Target, a helix-turn-helix transcriptional regulator from Streptomyces: MPRVIPPDPRLLERRRRIAAQIRAARLHANLSQQDVIRRTGMDRSAYQDVEAGRTSPLLDNLLRISDAIGVPLSDLVREEGPPASGSP

Starting design, an antibody Fv: VH: QVQLVQSEAEVKKPGSSVKVSCKASGGTFNNYDISWVRQAPGQGLEWMGGIIPIFGTTNYAQKFQGRVTITADKSTSTAYMELSSLRSEDTAVYYCARGMIITPGLQPLGMDYWGQGTLVTVSS VL: DIQMTQSPSSLSASVGDRVTITCRASQSVKELLNWYQQKPGKAPKLLIYALDFLRSGVPSRFSGSGSGTDFTLTISSLQPEDFATYYCQQAASSRLTFGQGTKVEIK

This is the structural model for those sequences.
Amino acid sequence: MPRVIPPDPRLLERRRRIAAQIRAARLHANLSQQDVIRRTGMDRSAYQDVEAGRTSPLLDNLLRISDAIGVPLSDLVREEGPPASGSP
Amino acid sequence: QVQLVQSEAEVKKPGSSVKVSCKASGGTFNNYDISWVRQAPGQGLEWMGGIIPIFGTTNYAQKFQGRVTITADKSTSTAYMELSSLRSEDTAVYYCARGMIITPGLQPLGMDYWGQGTLVTVSS
Amino acid sequence: DIQMTQSPSSLSASVGDRVTITCRASQSVKELLNWYQQKPGKAPKLLIYALDFLRSGVPSRFSGSGSGTDFTLTISSLQPEDFATYYCQQAASSRLTFGQGTKVEIK
Repeated sequence: MPRVIPPDPRLLERRRRIAAQIRAARLHANLSQQDVIRRTGMDRSAYQDVEAGRTSPLLDNLLRISDAIGVPLSDLVREEGPPASGSP
Repeated sequence: QVQLVQSEAEVKKPGSSVKVSCKASGGTFNNYDISWVRQAPGQGLEWMGGIIPIFGTTNYAQKFQGRVTITADKSTSTAYMELSSLRSEDTAVYYCARGMIITPGLQPLGMDYWGQGTLVTVSS
Repeated sequence: DIQMTQSPSSLSASVGDRVTITCRASQSVKELLNWYQQKPGKAPKLLIYALDFLRSGVPSRFSGSGSGTDFTLTISSLQPEDFATYYCQQAASSRLTFGQGTKVEIK
């Protein structure tokens, strides 16, 4: 039975920011969600869940998305380092 | 925690200039877009321009092009907005705000931290 | 520059009401639309970014929707702390612009 570790609120916030960055990058590349779905071969609902921040995609799917949009993965996942100590 | 602390309120005469500072603490400065937004009494928000300190790239609203200069000092984590040729209608609270990082050269997703605002009063 | 027009300019509502505020862009801003809340004497606060992403700590009664040129902020059940002025702001252009604001007042 696979073990699911529930994400903490800070992890969920970071996921949503990354998802928003993916959406912004796609839109700036003048691509529809369908364009990225076609280029990646991902299931439609799976891609939509990634872009909505509802799921944590496998690394390979992030790499396929970066290729489909035409930006390096680092541009999609860029964020500041860990927060100041003590934040839940 | 990210904080943006702005310089104190100023009273200026028409035709002069004002330079408002915005010091960032509690996070990185260089990679974030720093925007300047003003609000005249009883009025809405008005974006003036912004800077990305690591690249030094600036962008200005058309209305303020030629009157506004936005700069950044990476060594002190401080952004500055200078508005010249002041008129009475420039009386406003001036805010600095940090945009969210996404990709160099792209617009920020939104302004997630704001300074406390600096009141600039222009009176004859 | 892209003009952002909000409606209504103001509204009166009671606690518990469903409130909708619209924002219209003069040209497509796709889904790159943000919403801010501002209370008197305070700096604006980001509520929603990139169309429908709630900022951390923003209650789930707030939601954003729309596409292209027509956008809506919805408060599903208005609370006493929600009486404020709300602004939309596009981030599709390098020259950012705000709507003129919508003031939500207690009835």

The site comprised an arginine-rich helical face of the target, from E13 to H28, with N30, E51 and A52 nearby, together with D75 and the tail beginning at R78. The light chain lay mainly along the helix, while the heavy chain reached both helix and tail. Binder residues carry the prefix H: or L: and are numbered sequentially along each chain; unprefixed residues belong to the target. All structures and effects of sequence changes were inferred by computation, and none was measured.

In the first trial, the H:L106S/L:D52E variant lost to the starting design on predicted affinity. In CDR-H3, leucine had rested against H28, which the small, polar serine only grazed, and H:T103 lost its hydrogen bond to the D75 backbone. In CDR-L2, the longer glutamate preserved the salt bridge to R23. The visible losses lay in the heavy chain, although neither swap was tested alone.

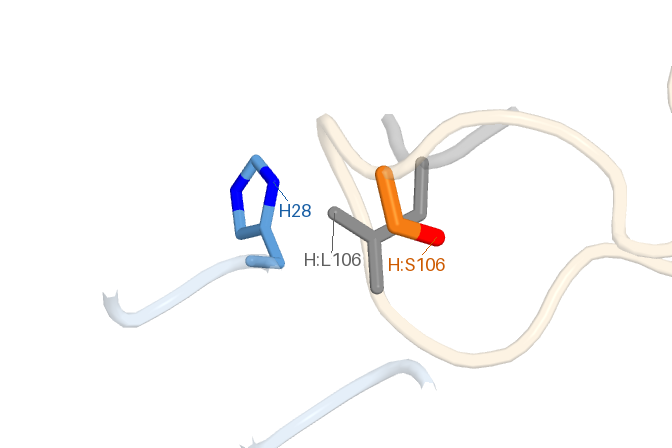
H:L106S near H28, with the old side chain in gray, the new one in orange and the target in blue. Only one of the repeated predictions is pictured each time, with dashes for its possible hydrogen bonds; some don't hold up in repeat predictions, and the text doesn't count them.

For H:G27W/H:Y32N, both in CDR-H1, the computed result was tighter binding. Tyrosine had lain against E80 and hydrogen-bonded to it, whereas asparagine scarcely reached it. Tryptophan, however, extended glycine's slight contact with E80 along the tail to A84. H:T28 gained a hydrogen bond to the P82 backbone, and H:I102 settled against R78. Broader coverage of the tail may have outweighed the lost bond, and the pair became the working design.

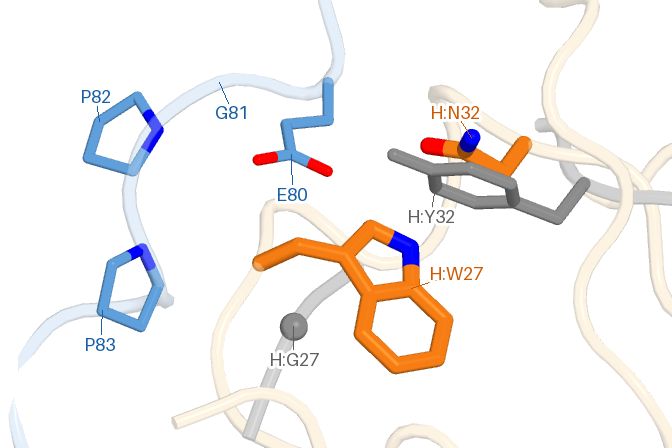
H:G27W/H:Y32N beside E80, G81, P82 and P83.

With H:Q107M/L:F53Y, recognition of the target was predicted to deteriorate. Methionine in CDR-H3 made fuller contact with H28 than glutamine had. In CDR-L2, tyrosine kept phenylalanine's contacts with R16, A19, A20 and R23, lost A52, and added hydrogen bonds to R23 and the E51 backbone. These apparent gains did not explain the decline, though burying a hydroxyl can cost more than its bonds repay.

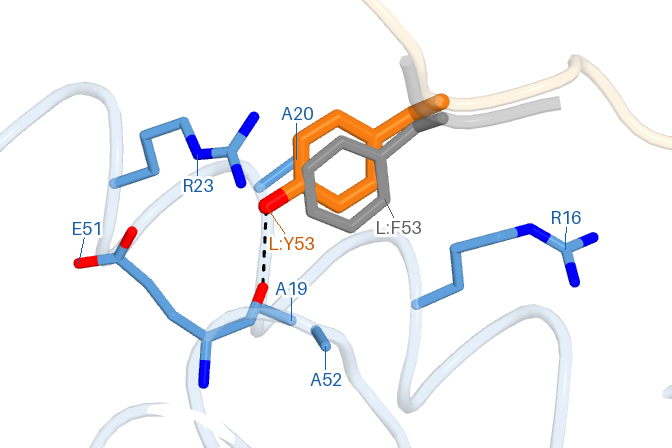
L:F53Y among R16, A19, A20, R23, E51 and A52.

When H:N32Y/L:F53W was introduced, the modelled complex was far weaker, and the binder could not be placed reliably. The first swap restored a tyrosine near E80, now alongside H:W27; the second enlarged the ring lying over A19 and A20. Crowding at either position was plausible.

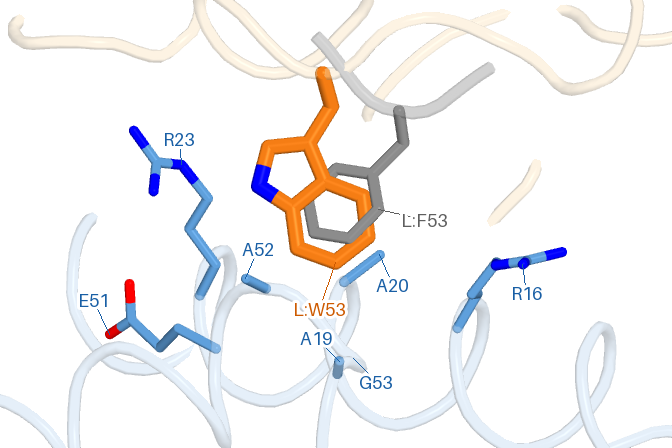
L:F53W with R16, A19, A20, R23 and A52.

Versus the working design, H:M100T/L:E31V was predicted to bind far worse. In CDR-H3, threonine retained little of methionine's contact with R17. In CDR-L1, valine touched R23 but could not replace glutamate's salt bridges to R23 and R26. Relief from the like charge of E51 apparently did not compensate for these losses.

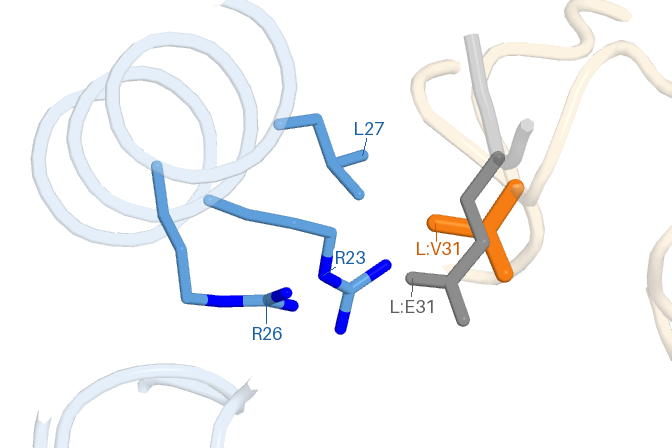
L:E31V near R23, R26 and L27.

Against the working design, the H:N32G/H:L109F variant lost on predicted affinity. Glycine, like asparagine, only brushed E80. In CDR-H3, leucine had covered A20, but the bulkier phenylalanine found no stable contact. H:T103 left D75, while H:P104 met A25 and V71 and H:R98 leaned on E80, suggesting a less favorable seating of the loop.

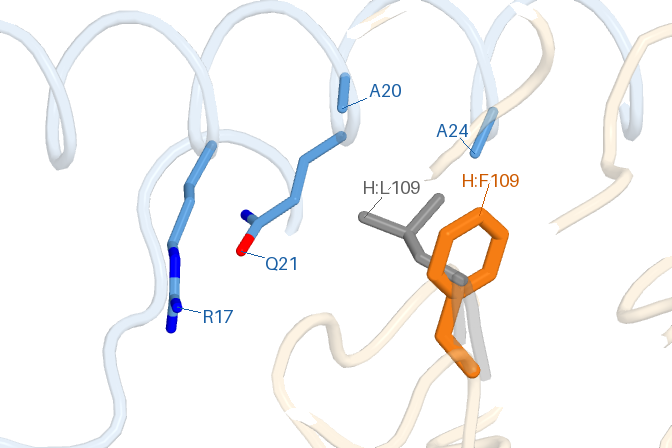
H:L109F near R17, A20, Q21 and A24.

For H:N31R/H:Q107L, the computed result was weaker binding. In CDR-H1, asparagine had nestled against E80 and hydrogen-bonded to its backbone. Arginine gave this up and brought a positive charge near R78, a likely source of repulsion. Leucine remained as marginal to H28 as glutamine had been.

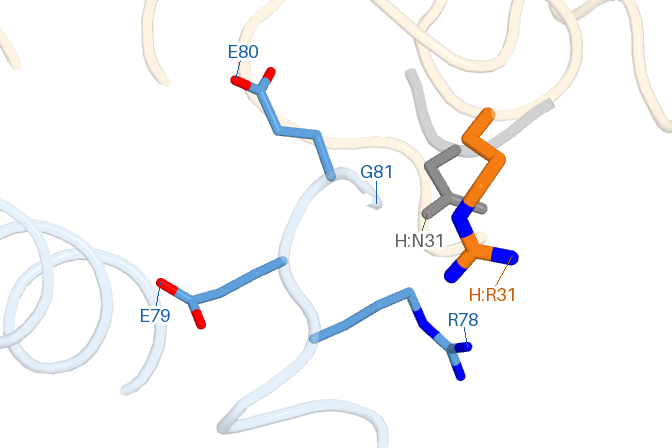
H:N31R beside R78, E79, E80 and G81.

With H:L106F/H:L109A, recognition was expected to continue essentially unaltered. The CDR-H3 leucines had contacted A25 and H28, and A20, respectively, and neither replacement held the target steadily. H:T103 again left D75, but H:I101 moved onto A20, perhaps compensating. The tie suggested that losing these contacts did not by itself explain the earlier declines, and the pair was not retained.

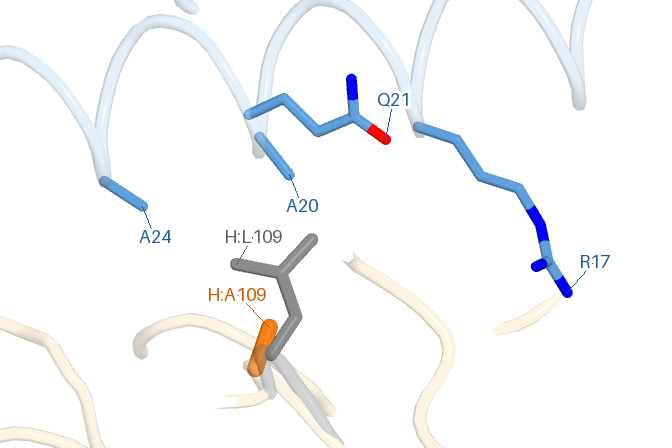
H:L109A near R17, A20, Q21 and A24.

When H:M100L was introduced alone, the modelled complex was about as tight as before. Leucine, similarly sized and nonpolar, took over methionine's contact with R17. Elsewhere, L:E31 drew against R23 and H:I102 parted from R78. Methionine was kept.

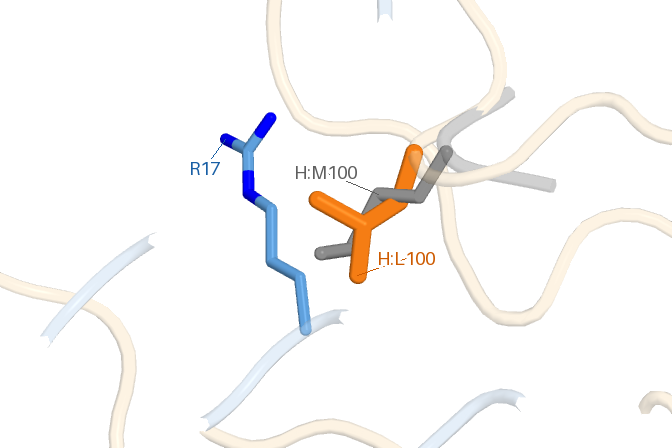
H:M100L beside R17.

Versus the working design, L:L51A was predicted to bind far worse, and no dependable arrangement of the complex emerged. This CDR-L2 leucine had only skimmed R23, so direct contact did not account for the effect. It may instead have supported the loop that presented L:A50, L:D52 and L:F53 to that arginine.

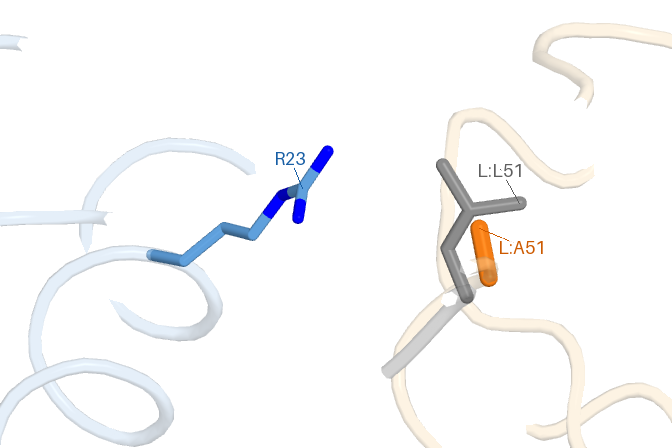
L:L51A near R23.

Against the working design, the L:A50Y/L:A92Y variant lost heavily on predicted affinity, leaving the binder's position uncertain. L:A50 in CDR-L2 had hydrogen-bonded to R23 through its backbone, and L:A92 in CDR-L3 had lain at the edge of H28. There was probably too little room for an aromatic ring at one or both sites.

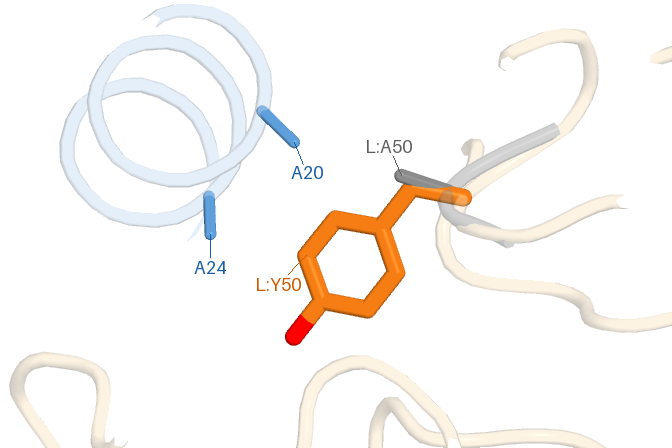
L:A50Y near A20 and A24.

For L:K30I/L:L51N, the computed result was much weaker binding, again without a trustworthy placement. The CDR-L1 lysine had lain along L27 and hydrogen-bonded to its backbone and to N30, bonds that an isoleucine side chain cannot make. Removing L:L51 had already proved costly alone, however, so the lysine's share was unresolved.

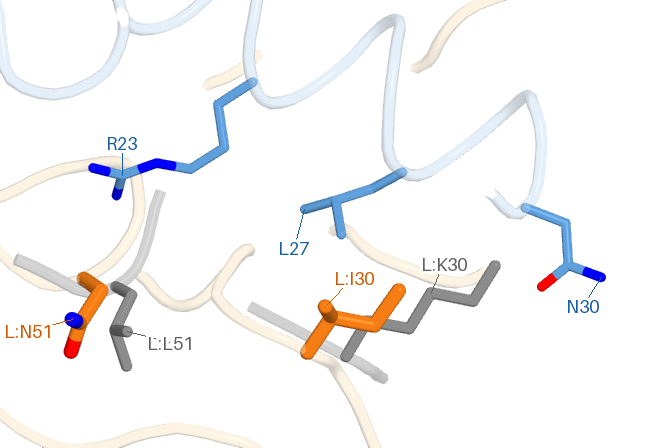
L:K30I/L:L51N with R23, L27 and N30.

With H:G26M, recognition was predicted to remain much the same. A glancing contact from CDR-H1 to P83 became an equally slight one to A84, and H:N31 replaced H:I102 against R78. The added side chain seemed too peripheral to matter and was not carried forward.

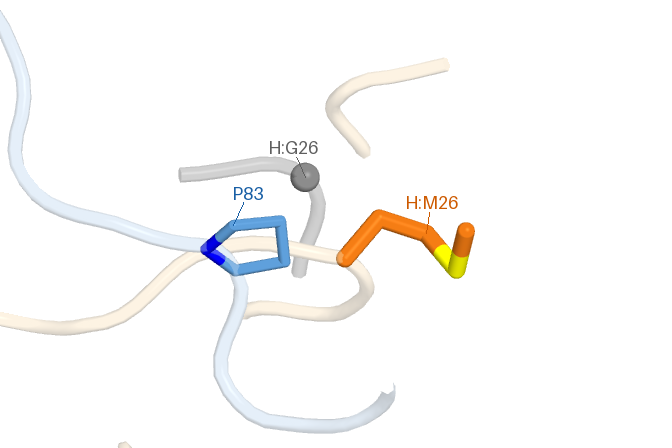
H:G26M near P83.

When H:I102V was introduced, the modelled complex was tighter. In CDR-H3, isoleucine had pressed against R78 and E79, with a backbone hydrogen bond to R78; valine lay only loosely near Q21, D75 and R78. L:E31 also closed against R23. The contacts offered no clear reason for the gain, although a shorter branched side chain may have let the loop sit better. Valine entered the working design.

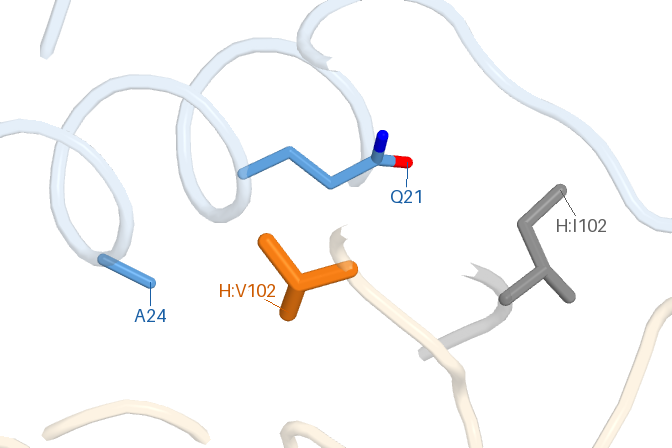
H:I102V near Q21 and A24, with the old binder laid onto the new pose.

Versus this working design, H:M100A/L:L32V was predicted to bind far worse. Alanine lost methionine's contact with R17, and in CDR-L1 valine surrendered leucine's hold on A24 and L27, merely grazing H28. H:N31 lost E80, and L:K30 its bond to the L27 backbone. Shortening both nonpolar side chains probably loosened the fit in each chain.

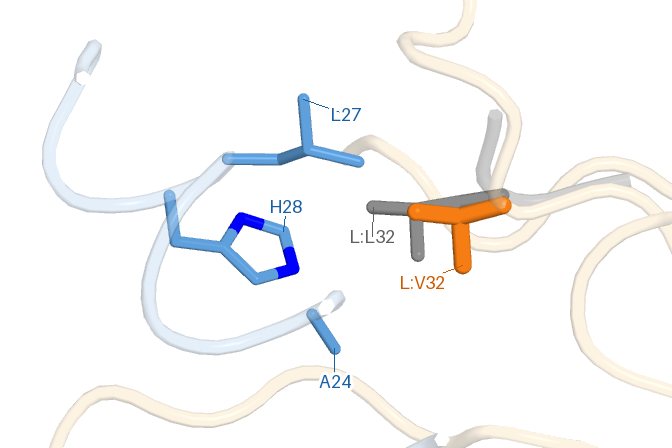
L:L32V beside A24, L27 and H28.

Against the working design, the H:R98M/L:A50T variant won on predicted affinity. Arginine at the base of CDR-H3 had formed a salt bridge with E80 but sat near the like-charged R17; methionine did neither. Threonine kept the backbone hydrogen bond to R23 and added close contact with it. Along the tail, H:T28 and H:N31 lost hydrogen bonds to the target backbone, while H:T28 met A84 and both H:N31 and H:M100 met R78. Reduced repulsion or a closer fit at R23 could have been responsible, and both swaps were kept.

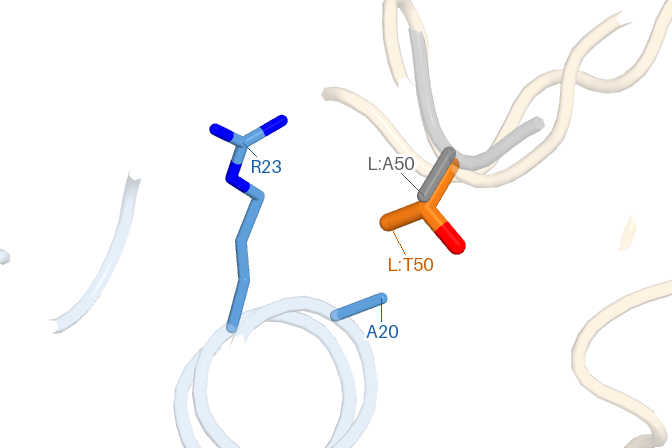
L:A50T beside A20 and R23.

For H:W27G/H:V102F, the computed result was weaker binding. Glycine forfeited tryptophan's contacts with E80 and G81. Phenylalanine kept those that valine now made with A24 and A25, and also reached H28, but the binder shifted. H:N31 and H:M100 left R78 and H:T28 left A84, while H:N31 moved to G81 and H:I54 to A84. Either the missing ring or the added one could have displaced the heavy chain.

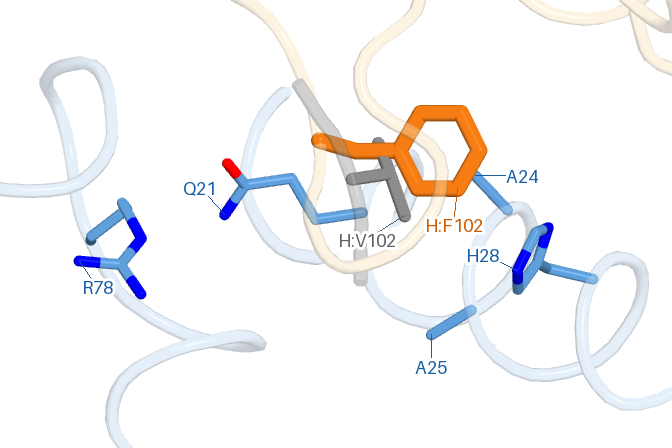
H:V102F among Q21, A24, A25, H28 and R78.

The best design overall therefore carried H:G27W/H:Y32N/H:R98M/H:I102V/L:A50T. It was predicted to bind far better than the starting design, with a confidently modelled interface.

Final design: VH: QVQLVQSEAEVKKPGSSVKVSCKASGWTFNNNDISWVRQAPGQGLEWMGGIIPIFGTTNYAQKFQGRVTITADKSTSTAYMELSSLRSEDTAVYYCAMGMIVTPGLQPLGMDYWGQGTLVTVSS VL: DIQMTQSPSSLSASVGDRVTITCRASQSVKELLNWYQQKPGKAPKLLIYTLDFLRSGVPSRFSGSGSGTDFTLTISSLQPEDFATYYCQQAASSRLTFGQGTKVEIK

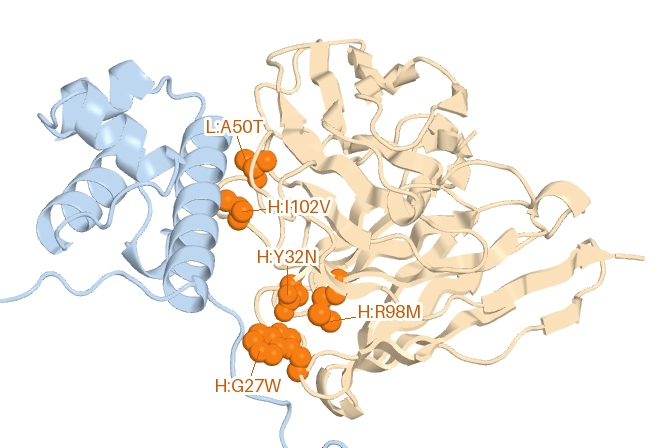
The final complex, with the target in pale blue, the binder in pale orange and the side chains that differ from the start as orange spheres.

Taken together, the predictions favored a light chain fitted closely around R23, with acidic side chains at L:E31 and L:D52, a small residue at L:T50 and phenylalanine at L:F53. Leucine at L:L51 was important despite its slight contact, and L:L32 and L:K30 covered the helix from A24 to N30. In the heavy chain, they favored valine over isoleucine at position 102, near A24 and A25, and a medium-sized nonpolar residue at position 100. H:D112 paired with R17, while H:W27 and a neutral H:N31 lay along the tail. Variants fared poorly when they put positive charge near R78, shortened H:M100, L:L32 or L:L51, removed the L:E31 charge, or enlarged L:A50 or L:F53 to tyrosine or tryptophan. Most of these preferences came from paired swaps, and only those for L:L51 and H:V102 were isolated.